A nanobody against the class III anaerobic ribonucleotide reductase of Clostridiaceae

An aspartate projects from a helix of the target, and the nanobody's CDR2 loop wraps around it. The target comes from the large subunit of the class III (anaerobic) ribonucleotide reductase of Clostridiaceae. All structures and outcomes here are computed predictions, and none has been tested by experiment.

Target sequence: MKVIKRDGSLQDFDIDKIIKSIQAASDDIGEPLNESDLHNIAKDIDGELKGLGKDEVSFEIIRRIIVDTLNREGFKDVAKAYLEY

Starting nanobody: EVQLLESGGGLVQPGGSLRLSCAASGFTSRIAIWSWVRQAPGKGPEWVSGISNRGTYKYYADSVKGRFTISRDNSKNTLYLQMNSLRAEDTAVYYCAREDFLFDFDSRLYRGQGTLVTVSS

Predicted complex (target, then binder):
């Protein structure tokens, strides 16, 4: 799967980059995520992206999936930090 | 303008230690990961270690776990890599790098000019 970036270019999807971006947001607000929470978040995001069945997905859709997953799993402050940057 | 400046490289014998420093300036985002990346002669870049901007998360490649320690001094905006038990395979140019995670899941990757570490008996 490829990510359609803001400038329209394509980049290979990398779940590790997404997890690092979530960790960076949680670090900024001082609310660390433990390894179990990160594992569940990653599994849910990866599963939802694969469920789209698309070869190319916009960064905006991926961002929405991340925010919705964080909210659903009870990490509302991290989701807010992620959405606002 | 953003700047990254590495220092602390040099020639060291196997089993020795070095501490690398990276002075940073001009960065405004707080949603970032700082990293050390190395490139051995004739090889592609290899990620070594990373740390979140406030230091909550630290990451290490398996090849350096237990030997290298990443840290930051946020008051000095400086990134460090303490390298112990150095081996010949650690010989490389070491680059300080920063990834800003804004908007599009690509990162803006900033990289300094590097500092050479040579481990040789």
């Amino acid at each position: 799967m490829k990510v359609i970036k803001r400038d329209g270019s394509l980049q290979d999807f990398d779940i590790d980059k997404i997890i690092k971006s979530i960790q960076a947001a949680s670090d900024d607000i001082g609310e660390p995520l433990n390894e179990s929470d990160l594992h569940n978040i990653a599994k849910d995001i990866d599963g939802e992206l694969k469920g789209l069945g698309k070869d190319e997905v916009s960064f905006e859709i991926i961002r929405r999936i991340i925010v919705d997953t964080l909210n659903r799993e009870g990490f509302k402050d991290v989701a807010k930090a992620y959405l606002e940057y | 303008e953003v700047q990254l400046l590495e220092s602390g490289g040099g020639l060291v014998q196997p089993g020795g230690s070095l501490r690398l420093s990276c002075a940073a300036s001009g960065f405004t985002s707080r949603i970032a990961i700082w990293s050390w990346v190395r490139q051995a002669p004739g090889k592609g870049p290899e990620w070594v270690s990373g740390i979140s901007n406030r230091g909550t998360y630290k990451y290490y490649a398996d090849s350096v776990k237990g030997r290298f320690t990443i840290s930051r001094d946020n008051s000095k905006n400086t990134l460090y890599l303490q390298m112990n038990s150095l081996r010949a395979e650690d010989t490389a140019v070491y680059y300080c790098a920063r990834e800003d995670f804004l908007f599009d899941f690509d990162s803006r990757l900033y990289r300094g000019q590097g500092t050479l570490v040579t481990v040789s008996s």

Residues are numbered sequentially along each chain, without an antibody scheme. The aspartate is target Asp27, which hydrogen bonds to the binder's backbone from Asn53 through Thr56 and to the side chains of Ser52 and Thr56. Nearby, binder Arg30 in CDR1 forms a salt bridge with target Asp28. CDR3 sets Phe105 against a largely hydrophobic patch that includes target Ile18, Phe59, Ile62 and Ile66. Each mutant is made from the best design so far and compared with it.

R54H+G55R is expected to be a weaker binder than the start. Both original residues bond to target Asp27 through their backbones, and Arg54 also engages target Asp28. The mutant cannot be placed reliably, so its contacts are unknown. The turn may need the flexibility of glycine, but the loss of Arg54 could matter as much.

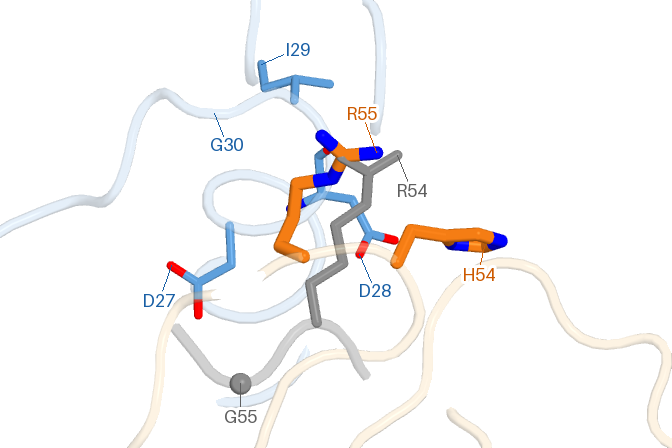
R54H+G55R is shown near target Asp27 and Asp28, with old side chains in gray, new ones in orange and target residues in blue. The close-ups each come from a single predicted structure, whose polar contacts are dashed; the discussion ignores those that don't recur across predictions.

With F103N, predicted affinity rises. The phenylalanine only rests against target Arg6 and Tyr85, whereas the asparagine hydrogen bonds to Arg6 and the Tyr85 backbone while still touching Tyr85. Binder Arg54 also gains a salt bridge to target Asp28. A smaller side chain seems to suit this partly polar spot, and the change is carried forward.

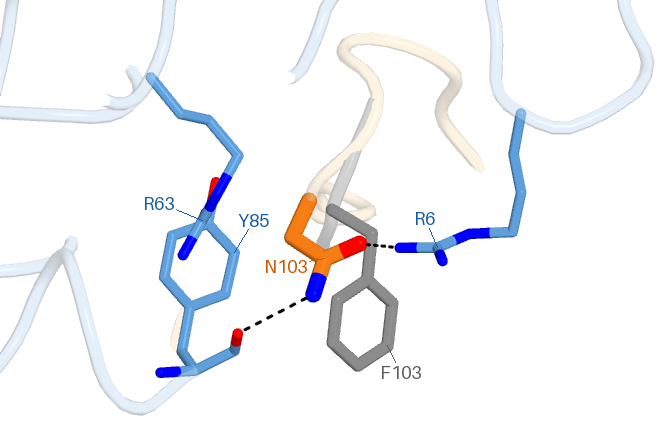
F103N is shown with target Arg6, Arg63 and Tyr85.

S52R is predicted to destabilize the complex severely. The serine hydroxyl bonds to target Asp27, and with arginine no dependable binding geometry emerges. An opposite charge near the aspartate is evidently not enough, perhaps because the long side chain cannot reach it without disturbing the loop.

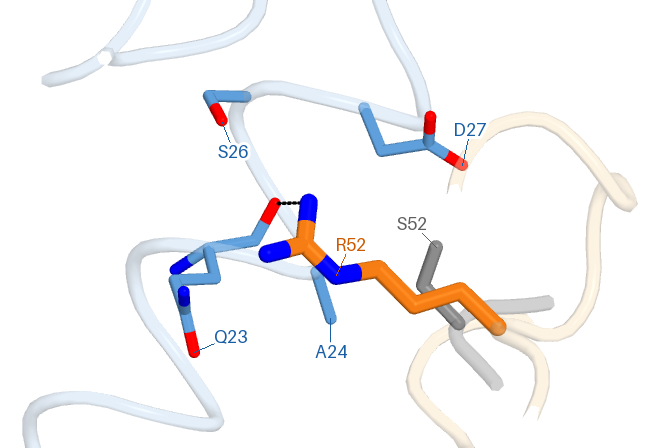
S52R appears beside target Gln23, Ala24, Ser26 and Asp27.

N53R+Y57H is far inferior by the score. Binder Asn53 belongs to the backbone cradle around target Asp27. Binder Tyr57 lies across target Gln23, Asp27 and Pro32, and hydrogen bonds to Ser26 and the Leu33 backbone. The mutant's position on the target is uncertain, and the two changes cannot be judged separately.

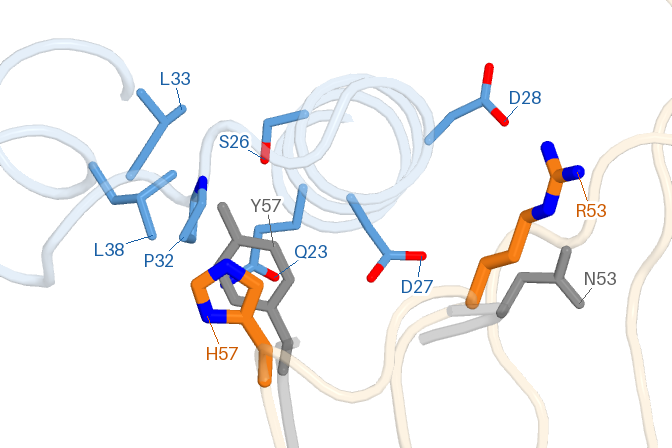
N53R+Y57H is laid onto the earlier design's pose, with target Gln23, Ser26, Asp27, Pro32 and Leu33.

Y57F is expected to hurt badly. The ring keeps its contacts with target Gln23, Asp27 and Pro32 and now touches Leu33, but the hydrogen bonds to Ser26 and the Leu33 backbone disappear. Binder Gly55 also loses its bond to target Asp27, while binder Phe105 gains contact with target Tyr82. Since only a hydroxyl is removed, that group probably helps hold CDR2 in register.

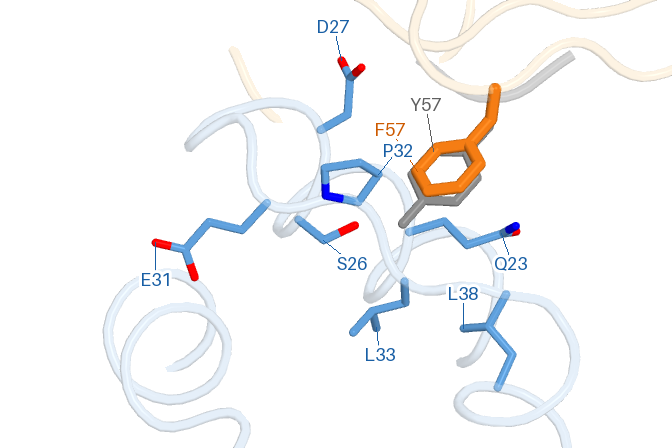
Y57F is drawn among target Gln23, Ser26, Asp27, Pro32 and Leu33.

For N53Y+N103F, predicted affinity falls steeply. The pair replaces one asparagine whose backbone bonds to target Asp27 and another that bonds to target Arg6 and Tyr85, and it yields no trustworthy model of the complex. Undoing F103N plausibly costs something, though the share due to Tyr53 is unknown.

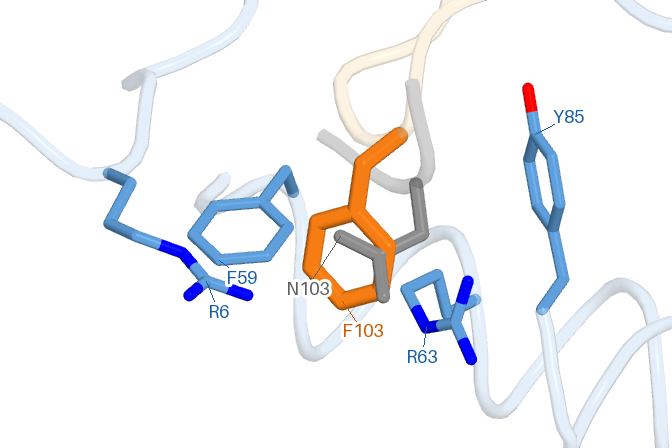
The N103F change is shown with target Arg6, Phe59, Arg63 and Tyr85.

I33D+S52H is expected to be a much weaker binder. In the best design so far, Ile33 leans on target Lys20 and Ser52 bonds to target Asp27. An aspartate might in principle pair with that lysine, but the mutant's placement is too doubtful to show this or to say which change does the harm.

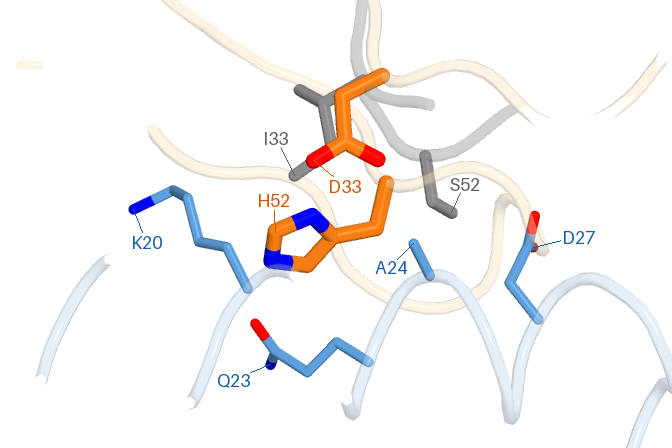
I33D+S52H is overlaid on the earlier design's pose, near target Lys20, Gln23, Ala24 and Asp27.

I33Y+F105L is predicted to destabilize the complex greatly. Binder position 33 trades target Lys20 for Gln23 and Ala24. Leu105 stays on the hydrophobic patch but lacks the phenylalanine's contact with target Ile66 and its backbone bonds to Gln11 and Lys17. Binder Asp106 picks up those two polar partners, while binder Asn103 loses its bond to target Tyr85. Poorer filling of the patch is a reasonable explanation, although Tyr33 may contribute.

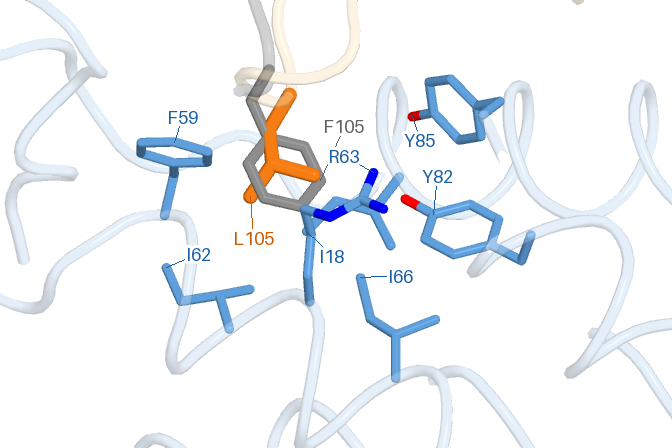
The F105L change is shown amid target Ile18, Phe59, Ile62, Arg63 and Ile66.

S107D is inferior by the score. The serine only grazes target Lys17, whereas the aspartate forms a salt bridge with it and a hydrogen bond to target Gln11. Elsewhere, however, binder Arg30 and Ile33 lose their packing against target Asp28 and Lys20, and binder Asn53 loses its bond to target Asp27. The local gain appears to come at the expense of how CDR1 and CDR2 sit.

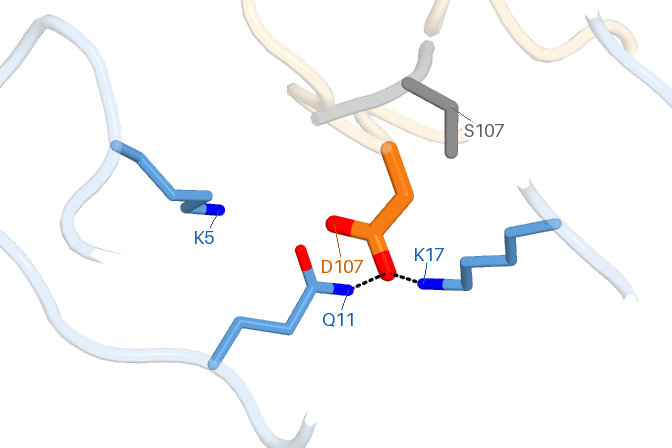
S107D appears with target Lys5, Gln11 and Lys17.

F101L+N103P is expected to be a stronger binder. Phe101 spans target Lys17, Lys20, Ser21 and Ala24, while the leucine touches only Lys20. Pro103 gives up the asparagine's hydrogen bonds and sits against target Arg63 and Tyr85. Binder Glu99 gains a salt bridge to target Lys20, and binder Asp104 reaches target Lys5. Proline may stiffen CDR3 in a useful shape and leucine may leave room for the salt bridge, but neither change is tested alone. Both are carried forward.

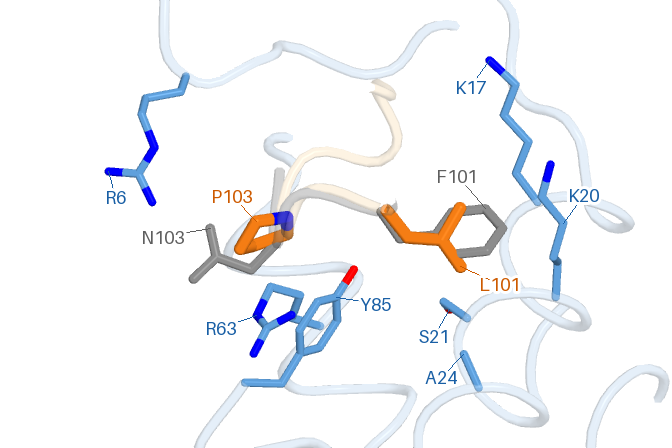
F101L+N103P is shown with target Lys17, Lys20, Ser21, Ala24, Arg63 and Tyr85.

S52Y is predicted to stabilize the complex. The serine's hydrogen bond to target Asp27 goes, but the tyrosine lies along target Gln23, Ala24 and Asp27 and bonds to Gln23. Covering more of the helix probably repays the lost bond. Position 52 can therefore take a large residue, which suggests that size alone does not explain the arginine result. Tyr52 is kept.

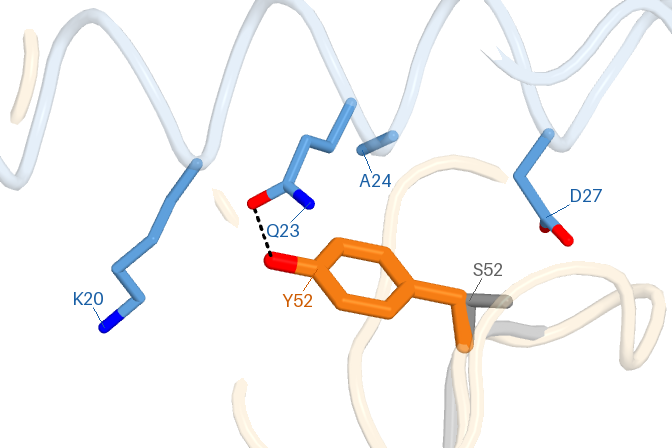
S52Y is drawn beside target Lys20, Gln23, Ala24 and Asp27.

T56G leaves predicted affinity about the same. Glycine keeps the backbone bond to target Asp27 but drops the threonine's side-chain bond to it, along with the packing against Asp27 and Pro32. The backbone seems to supply most of what matters here. With no clear gain, Thr56 stays.

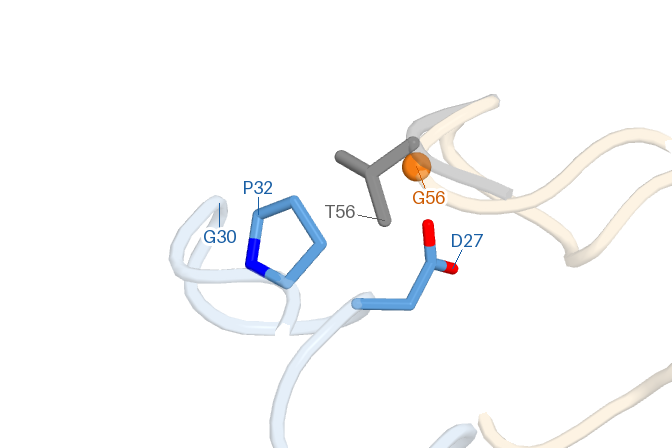
T56G is shown near target Asp27, Gly30 and Pro32.

R30K+T56G is expected to hurt. Gly56 behaves as before, while Lys30 makes no lasting contact in place of the arginine's salt bridge and packing with target Asp28. Because T56G alone is roughly neutral, R30K is the likely cause. Arginine's longer reach and broad guanidinium group may provide something that charge alone does not.

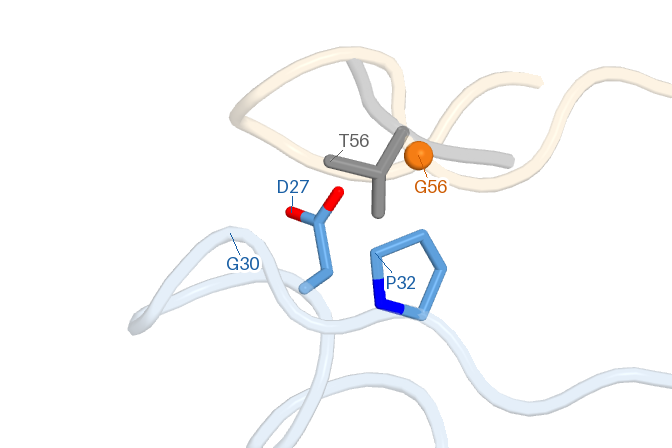
The T56G change of this pair appears with target Asp27, Gly30 and Pro32.

With D104E, predicted affinity falls sharply. Like the aspartate, the glutamate touches target Lys5, Arg6 and Phe59 and bonds to the Arg6 backbone. It even adds a salt bridge to Arg6, and the backbone of binder Phe105 gains a bond to target Gln11. The contacts do not explain this result.

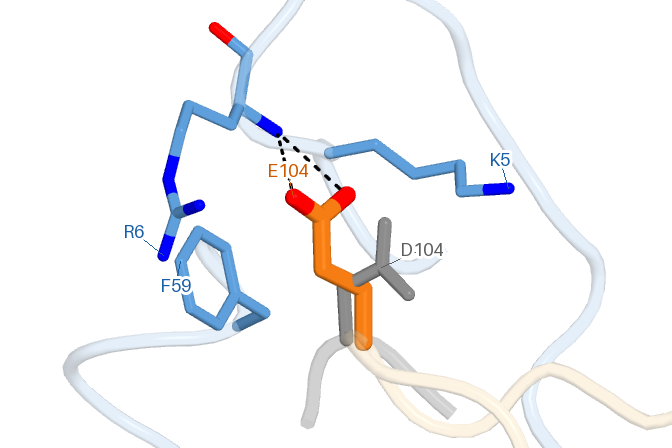
D104E is shown with target Lys5, Arg6 and Phe59.

D104I is far inferior by the score. The isoleucine leaves the aspartate's partners and touches target Ile18 instead. Binder Leu102 and Phe105 find new packing, but binder Glu99, Leu102 and Pro103 respectively lose the salt bridge to target Lys20, the backbone bond to Tyr85 and the contact with Arg63. A hydrophobic residue here seems to draw CDR3 into a less favorable arrangement.

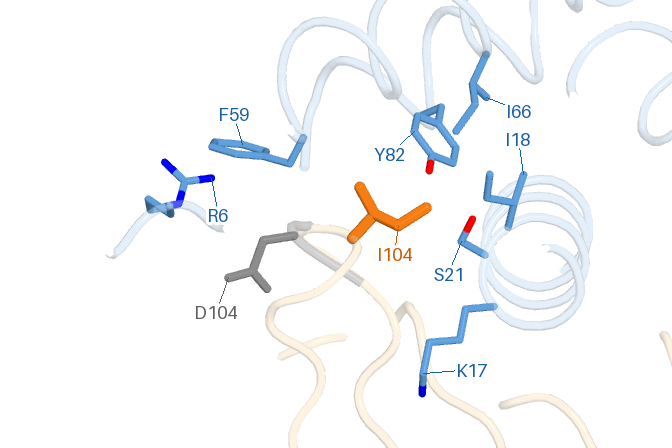
D104I is drawn among target Arg6, Lys17, Ile18, Phe59 and Tyr82.

R54A+E99Y is expected to be a weaker binder. Ala54 keeps the backbone bond to target Asp27 but no longer reaches Asp28. Tyr99 finds no stable partner to replace the glutamate's salt bridge with target Lys20. Each change removes a charge that complements the target, so either or both could be responsible.

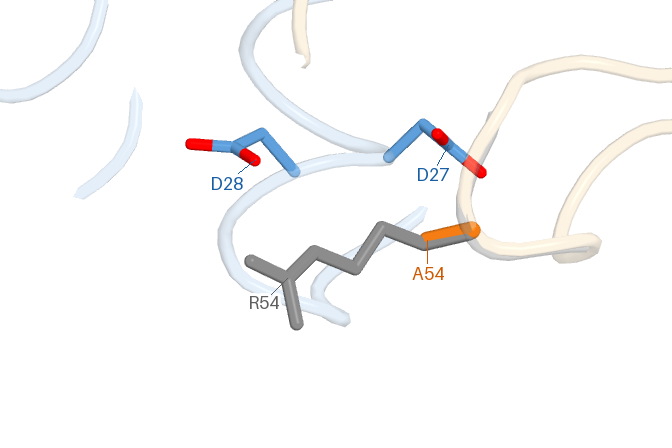
The R54A change is shown beside target Asp27 and Asp28.

Y52T+F105L is predicted to destabilize the complex by a wide margin. Thr52 bonds to target Asp27 but loses Gln23. Leu105 touches only target Ile62, where phenylalanine also reaches Lys17, Ile18, Phe59 and Ile66. Binder Ile31, Asn53 and Tyr59 gain contacts, while binder Arg30 and Ile33 let go of target Asp28 and Lys20. Both mutants containing Leu105 fare very poorly, which casts suspicion on it without isolating its effect.

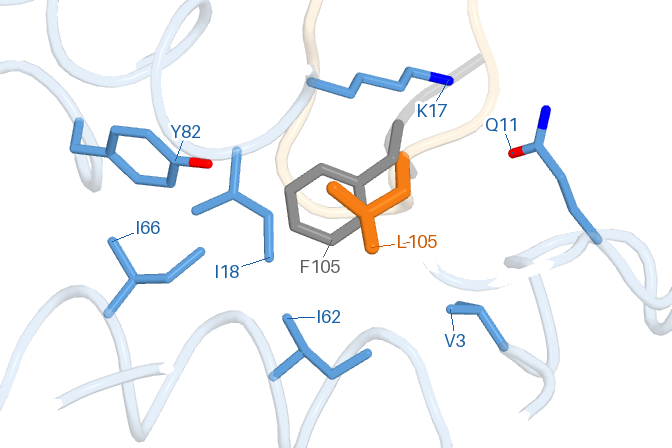
The F105L change appears with target Lys17, Ile18, Ile62 and Ile66.

The best design overall is the starting nanobody with S52Y+F101L+F103P. It is far superior to the start by the score, and its interface is modelled with confidence.

Final nanobody: EVQLLESGGGLVQPGGSLRLSCAASGFTSRIAIWSWVRQAPGKGPEWVSGIYNRGTYKYYADSVKGRFTISRDNSKNTLYLQMNSLRAEDTAVYYCAREDLLPDFDSRLYRGQGTLVTVSS

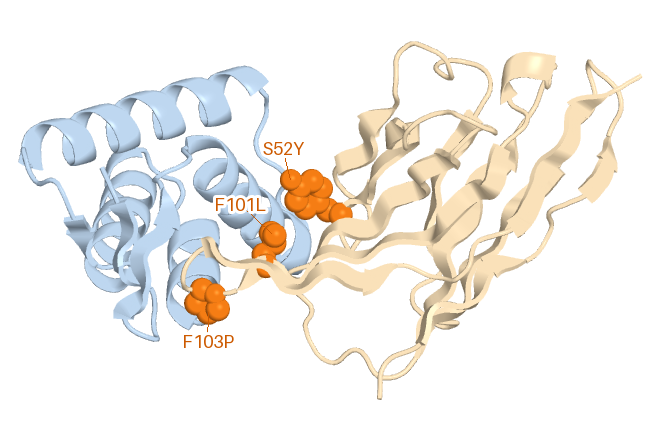
The whole final complex is shown with the target in pale blue, the binder in pale orange and the side chains that differ from the start as orange spheres.

On this target, the predictions favor a CDR2 backbone that cradles target Asp27, flanked by tyrosines at binder positions 52 and 57. Tyr52 covers the helix around target Gln23 and Ala24, and Tyr57 needs its hydroxyl for target Ser26 and Leu33. The side chain of binder Thr56 appears dispensable. Among the binder's charged residues, arginine is preferred at 30, opposite target Asp28, and the best design retains Arg54 beside it and Glu99 opposite target Lys20. CDR3 does best with leucine at 101 together with proline at 103, with aspartate specifically at 104, and probably with phenylalanine at 105 to cover the hydrophobic patch.

The predictions disfavor arginine at binder position 52, phenylalanine at 57, glutamate or isoleucine at 104, aspartate at 107 and, most likely, lysine at 30. Bulky residues at 53 and 55 are also suspect, though that evidence comes only from paired changes. Conservative substitutions deserve as much caution as drastic ones, and an added salt bridge does not by itself raise predicted affinity.